# Mutations in a minibinder against a Cohaesibacter homeodomain-like protein

The target is a homeodomain-like domain-containing protein from Cohaesibacter: MSSSLPIVLQEIADITGDAMDAIELAQNYGGSRVQIPAYVQPEGHWLTDLVGLKKAKQICDFYRVITPEGRSIGYYMDVPLGLKSRHEIIRKRIDSLLAEGRSHDVIAREVGVSRLTVLRRSKEKPPDRGQMDLFSH

The starting design is an 85-residue minibinder: MKIVSKEELLEFKRKLIDFKKKIEEGELDDYSSSELFSVLASIAKKLKEISKRLTEETEKIYEQLKIVFYLIANAFYKKLEEKNQ

In silico complex, binder last:
Amino acid sequence: MSSSLPIVLQEIADITGDAMDAIELAQNYGGSRVQIPAYVQPEGHWLTDLVGLKKAKQICDFYRVITPEGRSIGYYMDVPLGLKSRHEIIRKRIDSLLAEGRSHDVIAREVGVSRLTVLRRSKEKPPDRGQMDLFSH
Amino acid sequence: MKIVSKEELLEFKRKLIDFKKKIEEGELDDYSSSELFSVLASIAKKLKEISKRLTEETEKIYEQLKIVFYLIANAFYKKLEEKNQ
Repeated sequence: MSSSLPIVLQEIADITGDAMDAIELAQNYGGSRVQIPAYVQPEGHWLTDLVGLKKAKQICDFYRVITPEGRSIGYYMDVPLGLKSRHEIIRKRIDSLLAEGRSHDVIAREVGVSRLTVLRRSKEKPPDRGQMDLFSH
Repeated sequence: MKIVSKEELLEFKRKLIDFKKKIEEGELDDYSSSELFSVLASIAKKLKEISKRLTEETEKIYEQLKIVFYLIANAFYKKLEEKNQ
């Protein structure tokens, strides 16, 4: 069966053997450009922290390019946007804080938007809030 | 921290297979892509947590969970692509 994953995510899943790594990459870095270093870095580096040292080494080894001069260079990766747009992230945070009963002024300050933006959002019809019970007993 | 028994993993597998079918059959189309992706990301975190506590008894089931997760991710991105046409 051919993959429906974006090519970059399929590559990561193939390299590490775990599609969870690809999804976490998209979750944390979707919509941005990151640099895969030529050689694995210790803990503290974003990639090693994301997937662990062993898998980070596998990814670095896969993407390493050797120049004609013999230098090893890394890879600039455009991580697919499989995640919320900035506007969706902001709206979701506003909705969550409104549901908590926080004031519009507090919400505006915490989210970094105008009070008017919060007011407009509070007057929109709430979307259905169905949930999946994947973690119950 | 959490004890992960064979029975718990099999139940989680059944729930994941059901989730995949719901995505494929359109039962979750009223959810936004971001809401569904958040669920997908939560499943990924749960599976990685489970991987740290596998036993000989649960390892084979965990491998099946990884396959199901891959199929769910594909179902999600297939639906995402359809919405963007």

The site centers on a helical stretch of the target, where nonpolar A19, M20 and I23 lie among acidic D18, D21 and E24. The binder's second and third helices cover this stretch, and the third also reaches target S4 to Q10. The first and second helices meet L134 and F135 in the target's tail. All structures and binding outcomes described here are computed rather than measured.

Each step mutates the parent sequence, meaning the best design up to that point.

## Step 1: K to Y at position 48

Here K to Y at position 48, in helix 2, is examined. Predicted binding is greatly diminished, and the mutation is dropped. The lysine lies against target M20 and E24 and forms salt bridges with D21 and E24. The variant cannot be placed reliably, plausibly because an uncharged ring cannot pair with those acids.

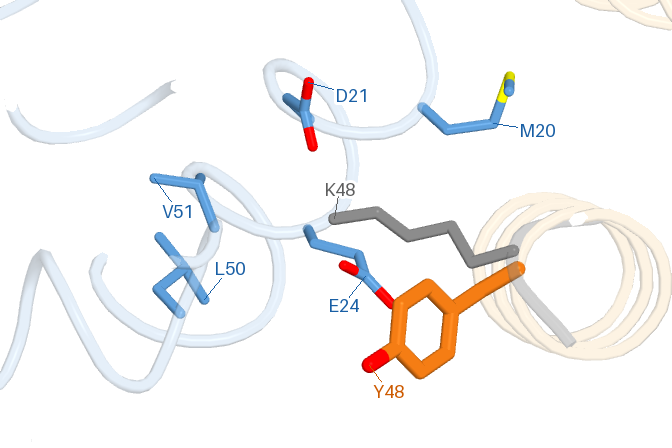
K to Y at position 48, overlaid on the parent's pose, with the old side chain gray, the new one orange, and target M20, D21, E24, L50 and V51 blue. Only one of the repeated predictions is pictured each time, with dashes for its possible hydrogen bonds; the text counts only contacts that most of the models share.

## Step 2: I to A at position 43

With I to A at position 43, in helix 2, predicted affinity rises far above that of the parent sequence. Isoleucine touches target L134, whereas alanine touches F135. Binder K15, L16 and F19 also gain contact with F135, although binder K46 loses it and K15 gives up a hydrogen bond to the backbone of target S136. The smaller side chain may make room for the target's ring between helices 1 and 2. The mutation is carried forward.

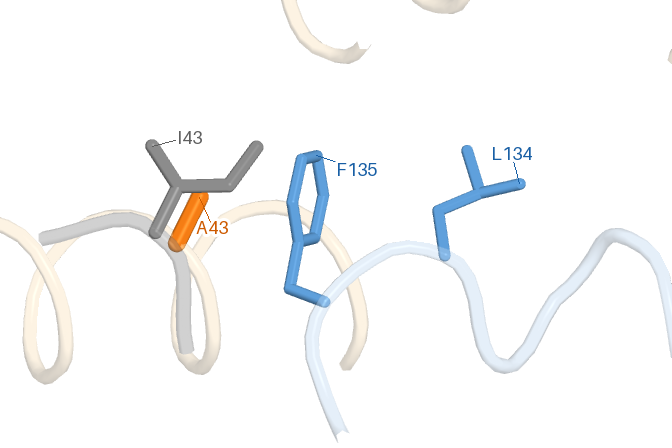
I to A at position 43, with target L134 and F135.

## Step 3: K to H at position 48 and Y to F at position 77

With K to H at position 48 and Y to F at position 77 included, the binder is expected to fall far short of the parent sequence, and the pair is discarded. In the parent, binder K48 bridges to target D21 and E24 and hydrogen-bonds to the L50 backbone, while Y77, in helix 3, rests on target S4, L5, P6 and L9. No dependable bound arrangement emerges, and this step cannot apportion the loss.

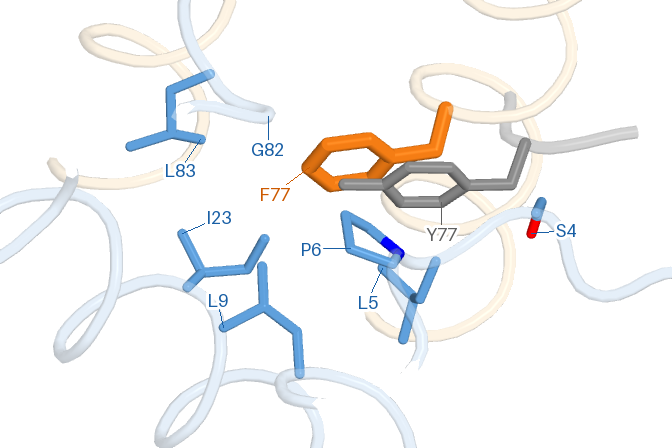
Y to F at position 77, with target S4, L5, P6 and L9.

## Step 4: K to H at position 66

In the predictions, K to H at position 66, in helix 3, appears to compromise binding severely, so lysine stays. Histidine keeps contact with target M20, touches D18 and hydrogen-bonds to the A19 backbone, but the salt bridge to D18 disappears. A shorter, mostly neutral side chain seems a poor substitute for that charge pair.

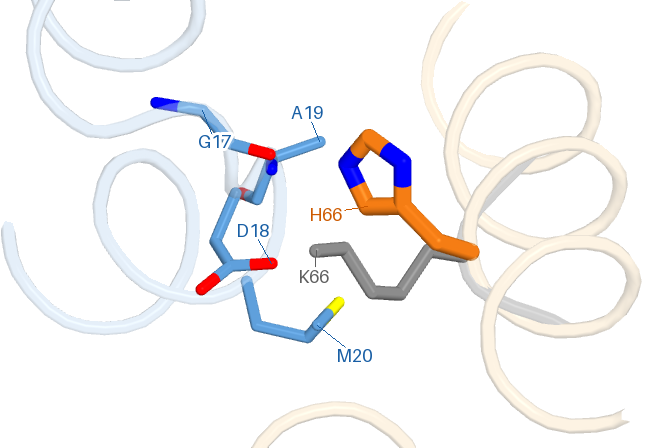
K to H at position 66, with target G17, D18, A19 and M20.

## Step 5: S to D at position 38 and F to L at position 76

This step examines S to D at position 38, in helix 2, with F to L at position 76, in helix 3. Modelled binding is diminished, and neither is kept. Neither original residue engages the target steadily, whereas aspartate forms salt bridges with target K84 and K92, and leucine meets target L83. Binder V39 and Y77 pick up target L134 and L83 respectively, while binder F19 loses target F135. These mostly added contacts do not readily explain the decline.

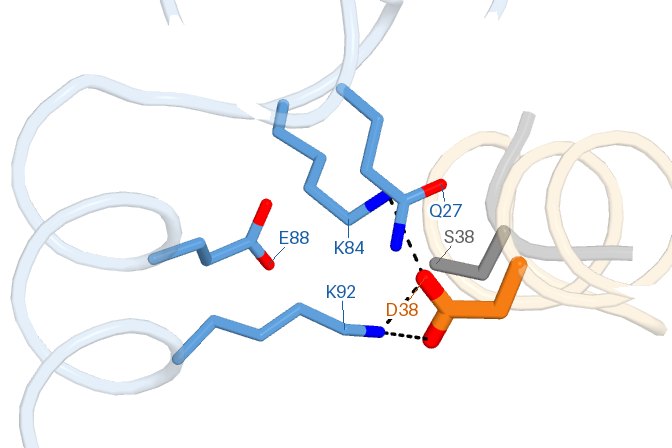
S to D at position 38, with target Q27, K84, E88 and K92.

## Step 6: F to W at position 19 and N to V at position 74

With F to W at position 19 and N to V at position 74, computed affinity stays about level with the parent sequence, which is retained. In helix 1, the larger ring contacts target L134 instead of F135. In helix 3, valine loses asparagine's hydrogen bond to the target S4 backbone but lies against S3, S4 and L5, while binder Y77 leaves S4. Gains and losses may cancel.

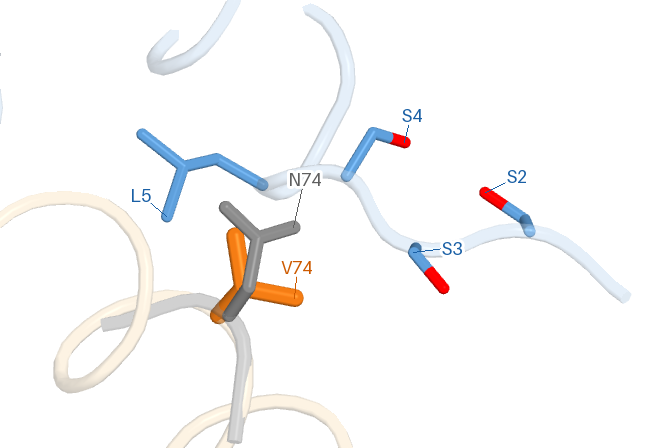
N to V at position 74, with target S2, S3, S4 and L5.

## Step 7: F to Y at position 37

As long as it carries F to Y at position 37, in helix 2, the binder is predicted to underperform the parent sequence by a wide margin. Phenylalanine, which is retained, nestles against target I23, A26, Q27 and G82. The variant's placement is uncertain; the added hydroxyl may be crowded or buried without a partner.

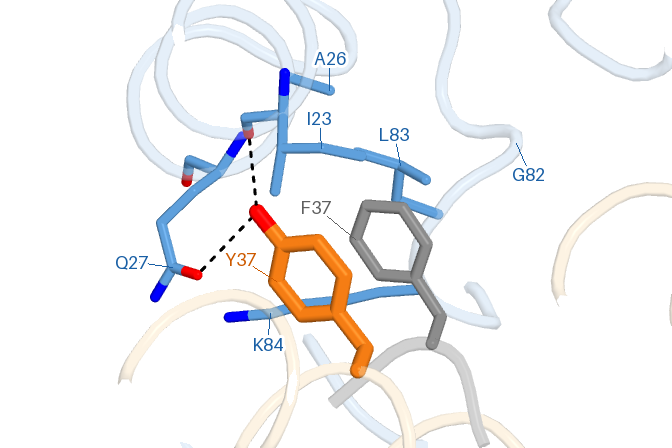
F to Y at position 37, with target I23, A26, Q27 and G82.

## Step 8: S to A at position 34 and Y to F at position 77

Together, S to A at position 34 and Y to F at position 77 appear to boost predicted binding, and both enter the parent sequence. In helix 2, alanine keeps serine's contact with target L83 but not K84. Phenylalanine holds target S4, L5, P6 and L9 and adds L81. Each mutation removes a hydroxyl beside target leucines, which may favor burial, though this step does not separate their contributions.

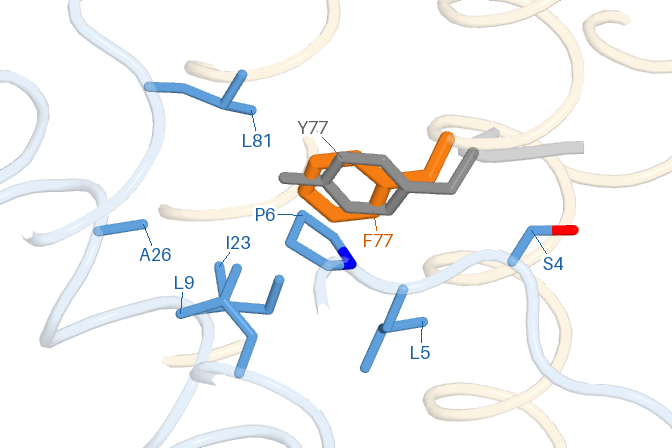
Y to F at position 77, with target S4, L5, P6, L9 and L81.

## Step 9: K to F at position 15 and A to M at position 73

Here K to F at position 15 and A to M at position 73 are examined. Predicted binding is sharply reduced, and both are dropped. In the parent, the helix 1 lysine lies along target F135 and the helix 3 alanine touches target I23. The variant has no trustworthy binding geometry, and either bulkier residue could be disturbing a close fit.

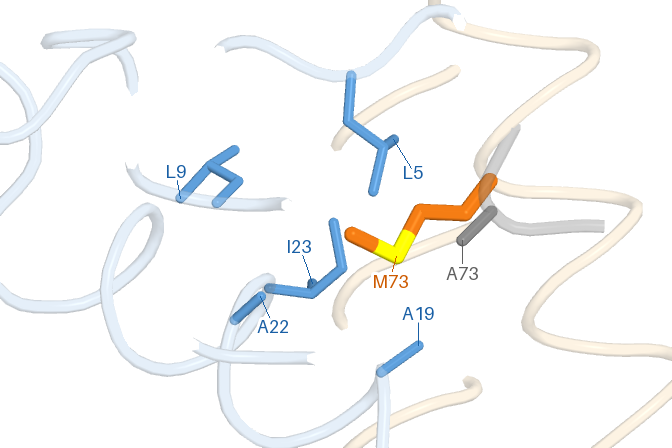
A to M at position 73, with target L5, L9, A19, A22 and I23.

## Step 10: E to K at position 49 and Y to F at position 70

With E to K at position 49 and Y to F at position 70, expected affinity sinks below that of the parent sequence, so neither is adopted. In helix 2, glutamate has no lasting contact and lysine only grazes target H137. In helix 3, phenylalanine retains target Q10 and A19 and adds L5, but lacks tyrosine's hydrogen bond to Q10. That loss is a possible cause, as is the charge reversal.

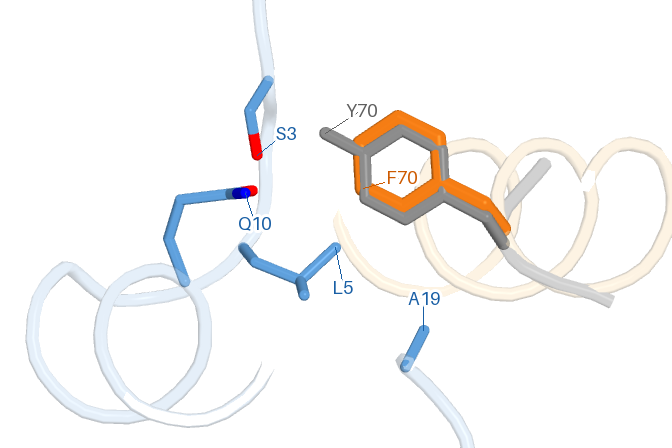
Y to F at position 70, with target S3, L5, Q10 and A19.

## Step 11: K to H at position 48

Carrying K to H at position 48 alone, the binder is predicted to trail the parent sequence badly, so lysine remains. Histidine still touches target M20 and hydrogen-bonds to D21 and E24, and binder Y70 gains target L5. However, the salt bridges and the bond to the target L50 backbone are gone. Position 48 apparently needs charge and reach, and this mutation could account for step 3.

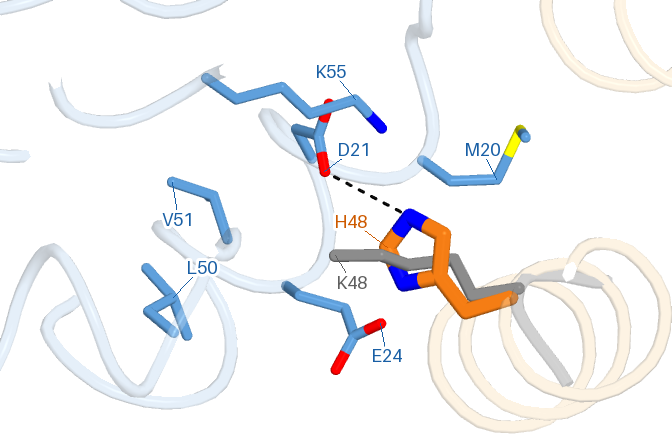
K to H at position 48, with target M20, D21, E24 and L50.

## Step 12: L to W at position 80

As modelled, L to W at position 80, in helix 3, appears neutral and is not kept. Leucine contacts target L81; tryptophan adds L83, and binder K66 gains packing against target D18. The extra surface brings no evident benefit.

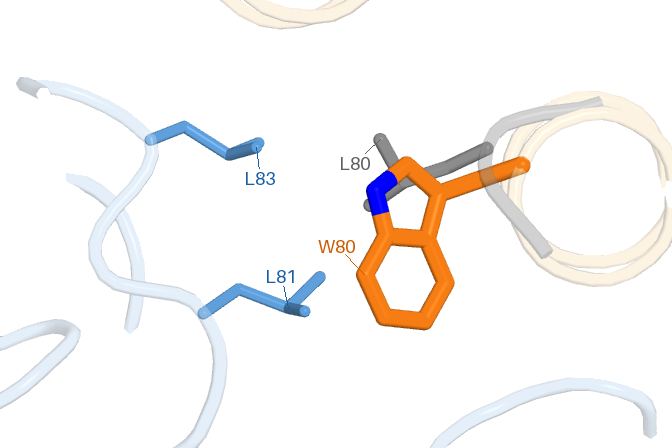
L to W at position 80, with target L81 and L83.

## Step 13: Y to F at position 31 and L to F at position 40

This step examines Y to F at position 31 with L to F at position 40. Computed binding is much weakened, and the pair is rejected. The parent's loop tyrosine leans on target P127 and M132, and its helix 2 leucine on target I23. The variant cannot be positioned with confidence. Crowding near I23 is conceivable, but the missing hydroxyl may also matter.

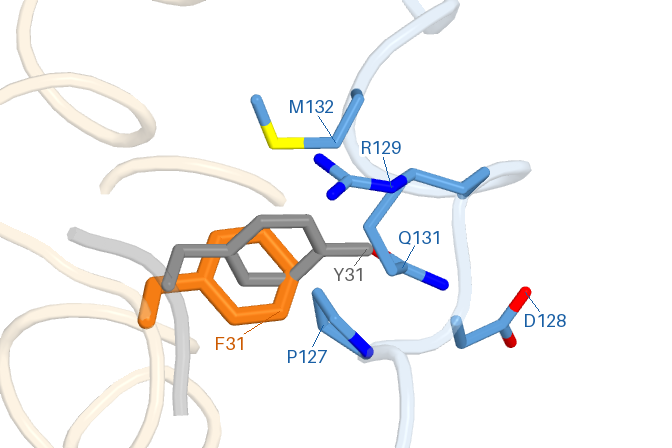
Y to F at position 31, with target P127, D128, R129, Q131 and M132.

## Step 14: A to T at position 34

With A to T at position 34, predicted affinity remains close to that of the parent sequence, and alanine stays. Alanine sits against target L83, which threonine merely brushes, suggesting that this contact contributes little.

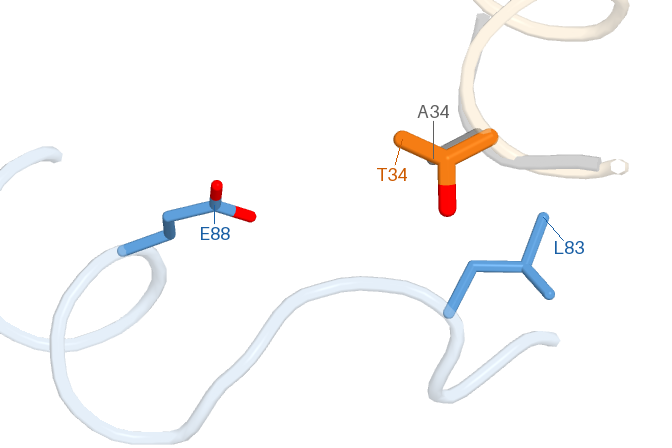
A to T at position 34, with target L83 and E88.

## Step 15: F to Y at position 77

With F to Y at position 77 included, the binder is expected to perform far below the parent sequence, so phenylalanine is kept. Both rings contact target S4, L5, P6, L9 and L81, and binder Y70 gains target L5, so the contacts do not explain the drop. Burying a hydroxyl in this largely nonpolar patch may be costly. The reversal points to F77 as the main contributor in step 8.

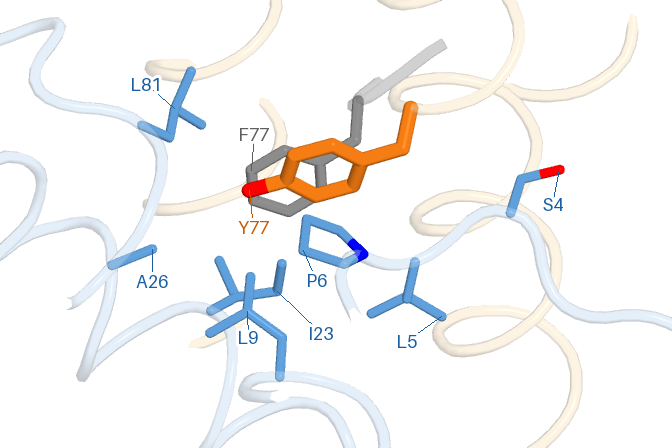
F to Y at position 77, with target S4, L5, P6, L9 and L81.

## Step 16: E to G at position 35

By prediction, E to G at position 35, in helix 2, appears to leave binding about the same, and it is not adopted. Glutamate only skims target P127 and M132, and glycine makes no persistent contact, so there is probably little to lose.

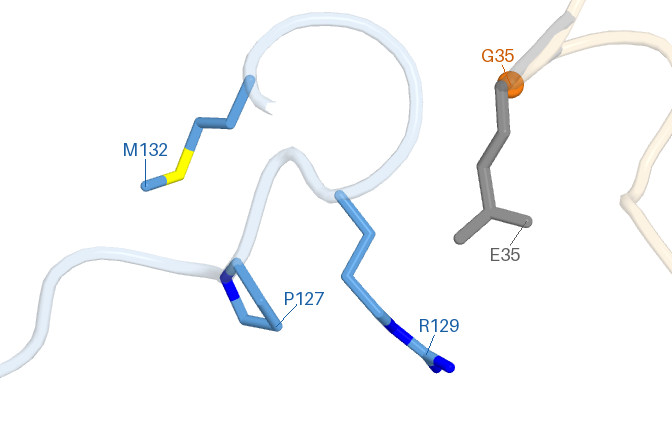
E to G at position 35, with target P127, R129 and M132.

## The design with A34, A43 and F77

The best design combines S to A at position 34, I to A at position 43 and Y to F at position 77, and is predicted to bind far better than the start, with a confidently modelled interface: MKIVSKEELLEFKRKLIDFKKKIEEGELDDYSSAELFSVLASAAKKLKEISKRLTEETEKIYEQLKIVFYLIANAFFKKLEEKNQ

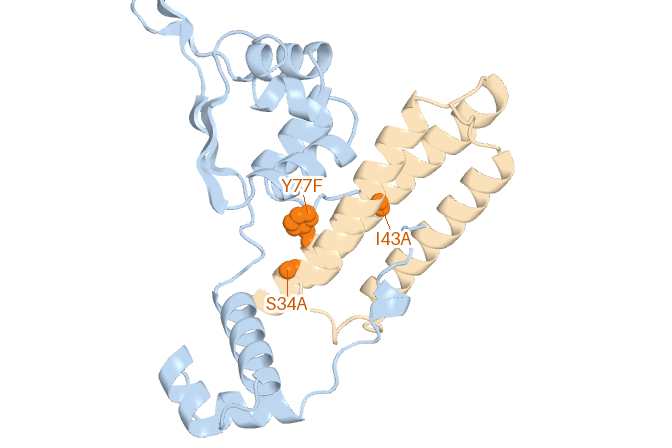
The final complex, with the target pale blue, the binder pale orange and the mutated side chains as orange spheres.

The predictions favor lysines at binder positions 48 and 66, paired with the target's D21 and E24 and its D18, respectively. They prefer phenylalanine to tyrosine at position 37, beside target I23, and at position 77, against target L5, P6, L9 and L81. At position 43 they favor a small alanine, which seems to admit target F135. Binder K15, Y31, L40, Y70 and A73 appear worth preserving, although each is tested only in a double mutant, while positions 34, 35 and 80 tolerate the single mutations tried. The changes to avoid are loss of charge at position 48 or 66, a ring hydroxyl at position 37 or 77, and possibly extra bulk facing target I23.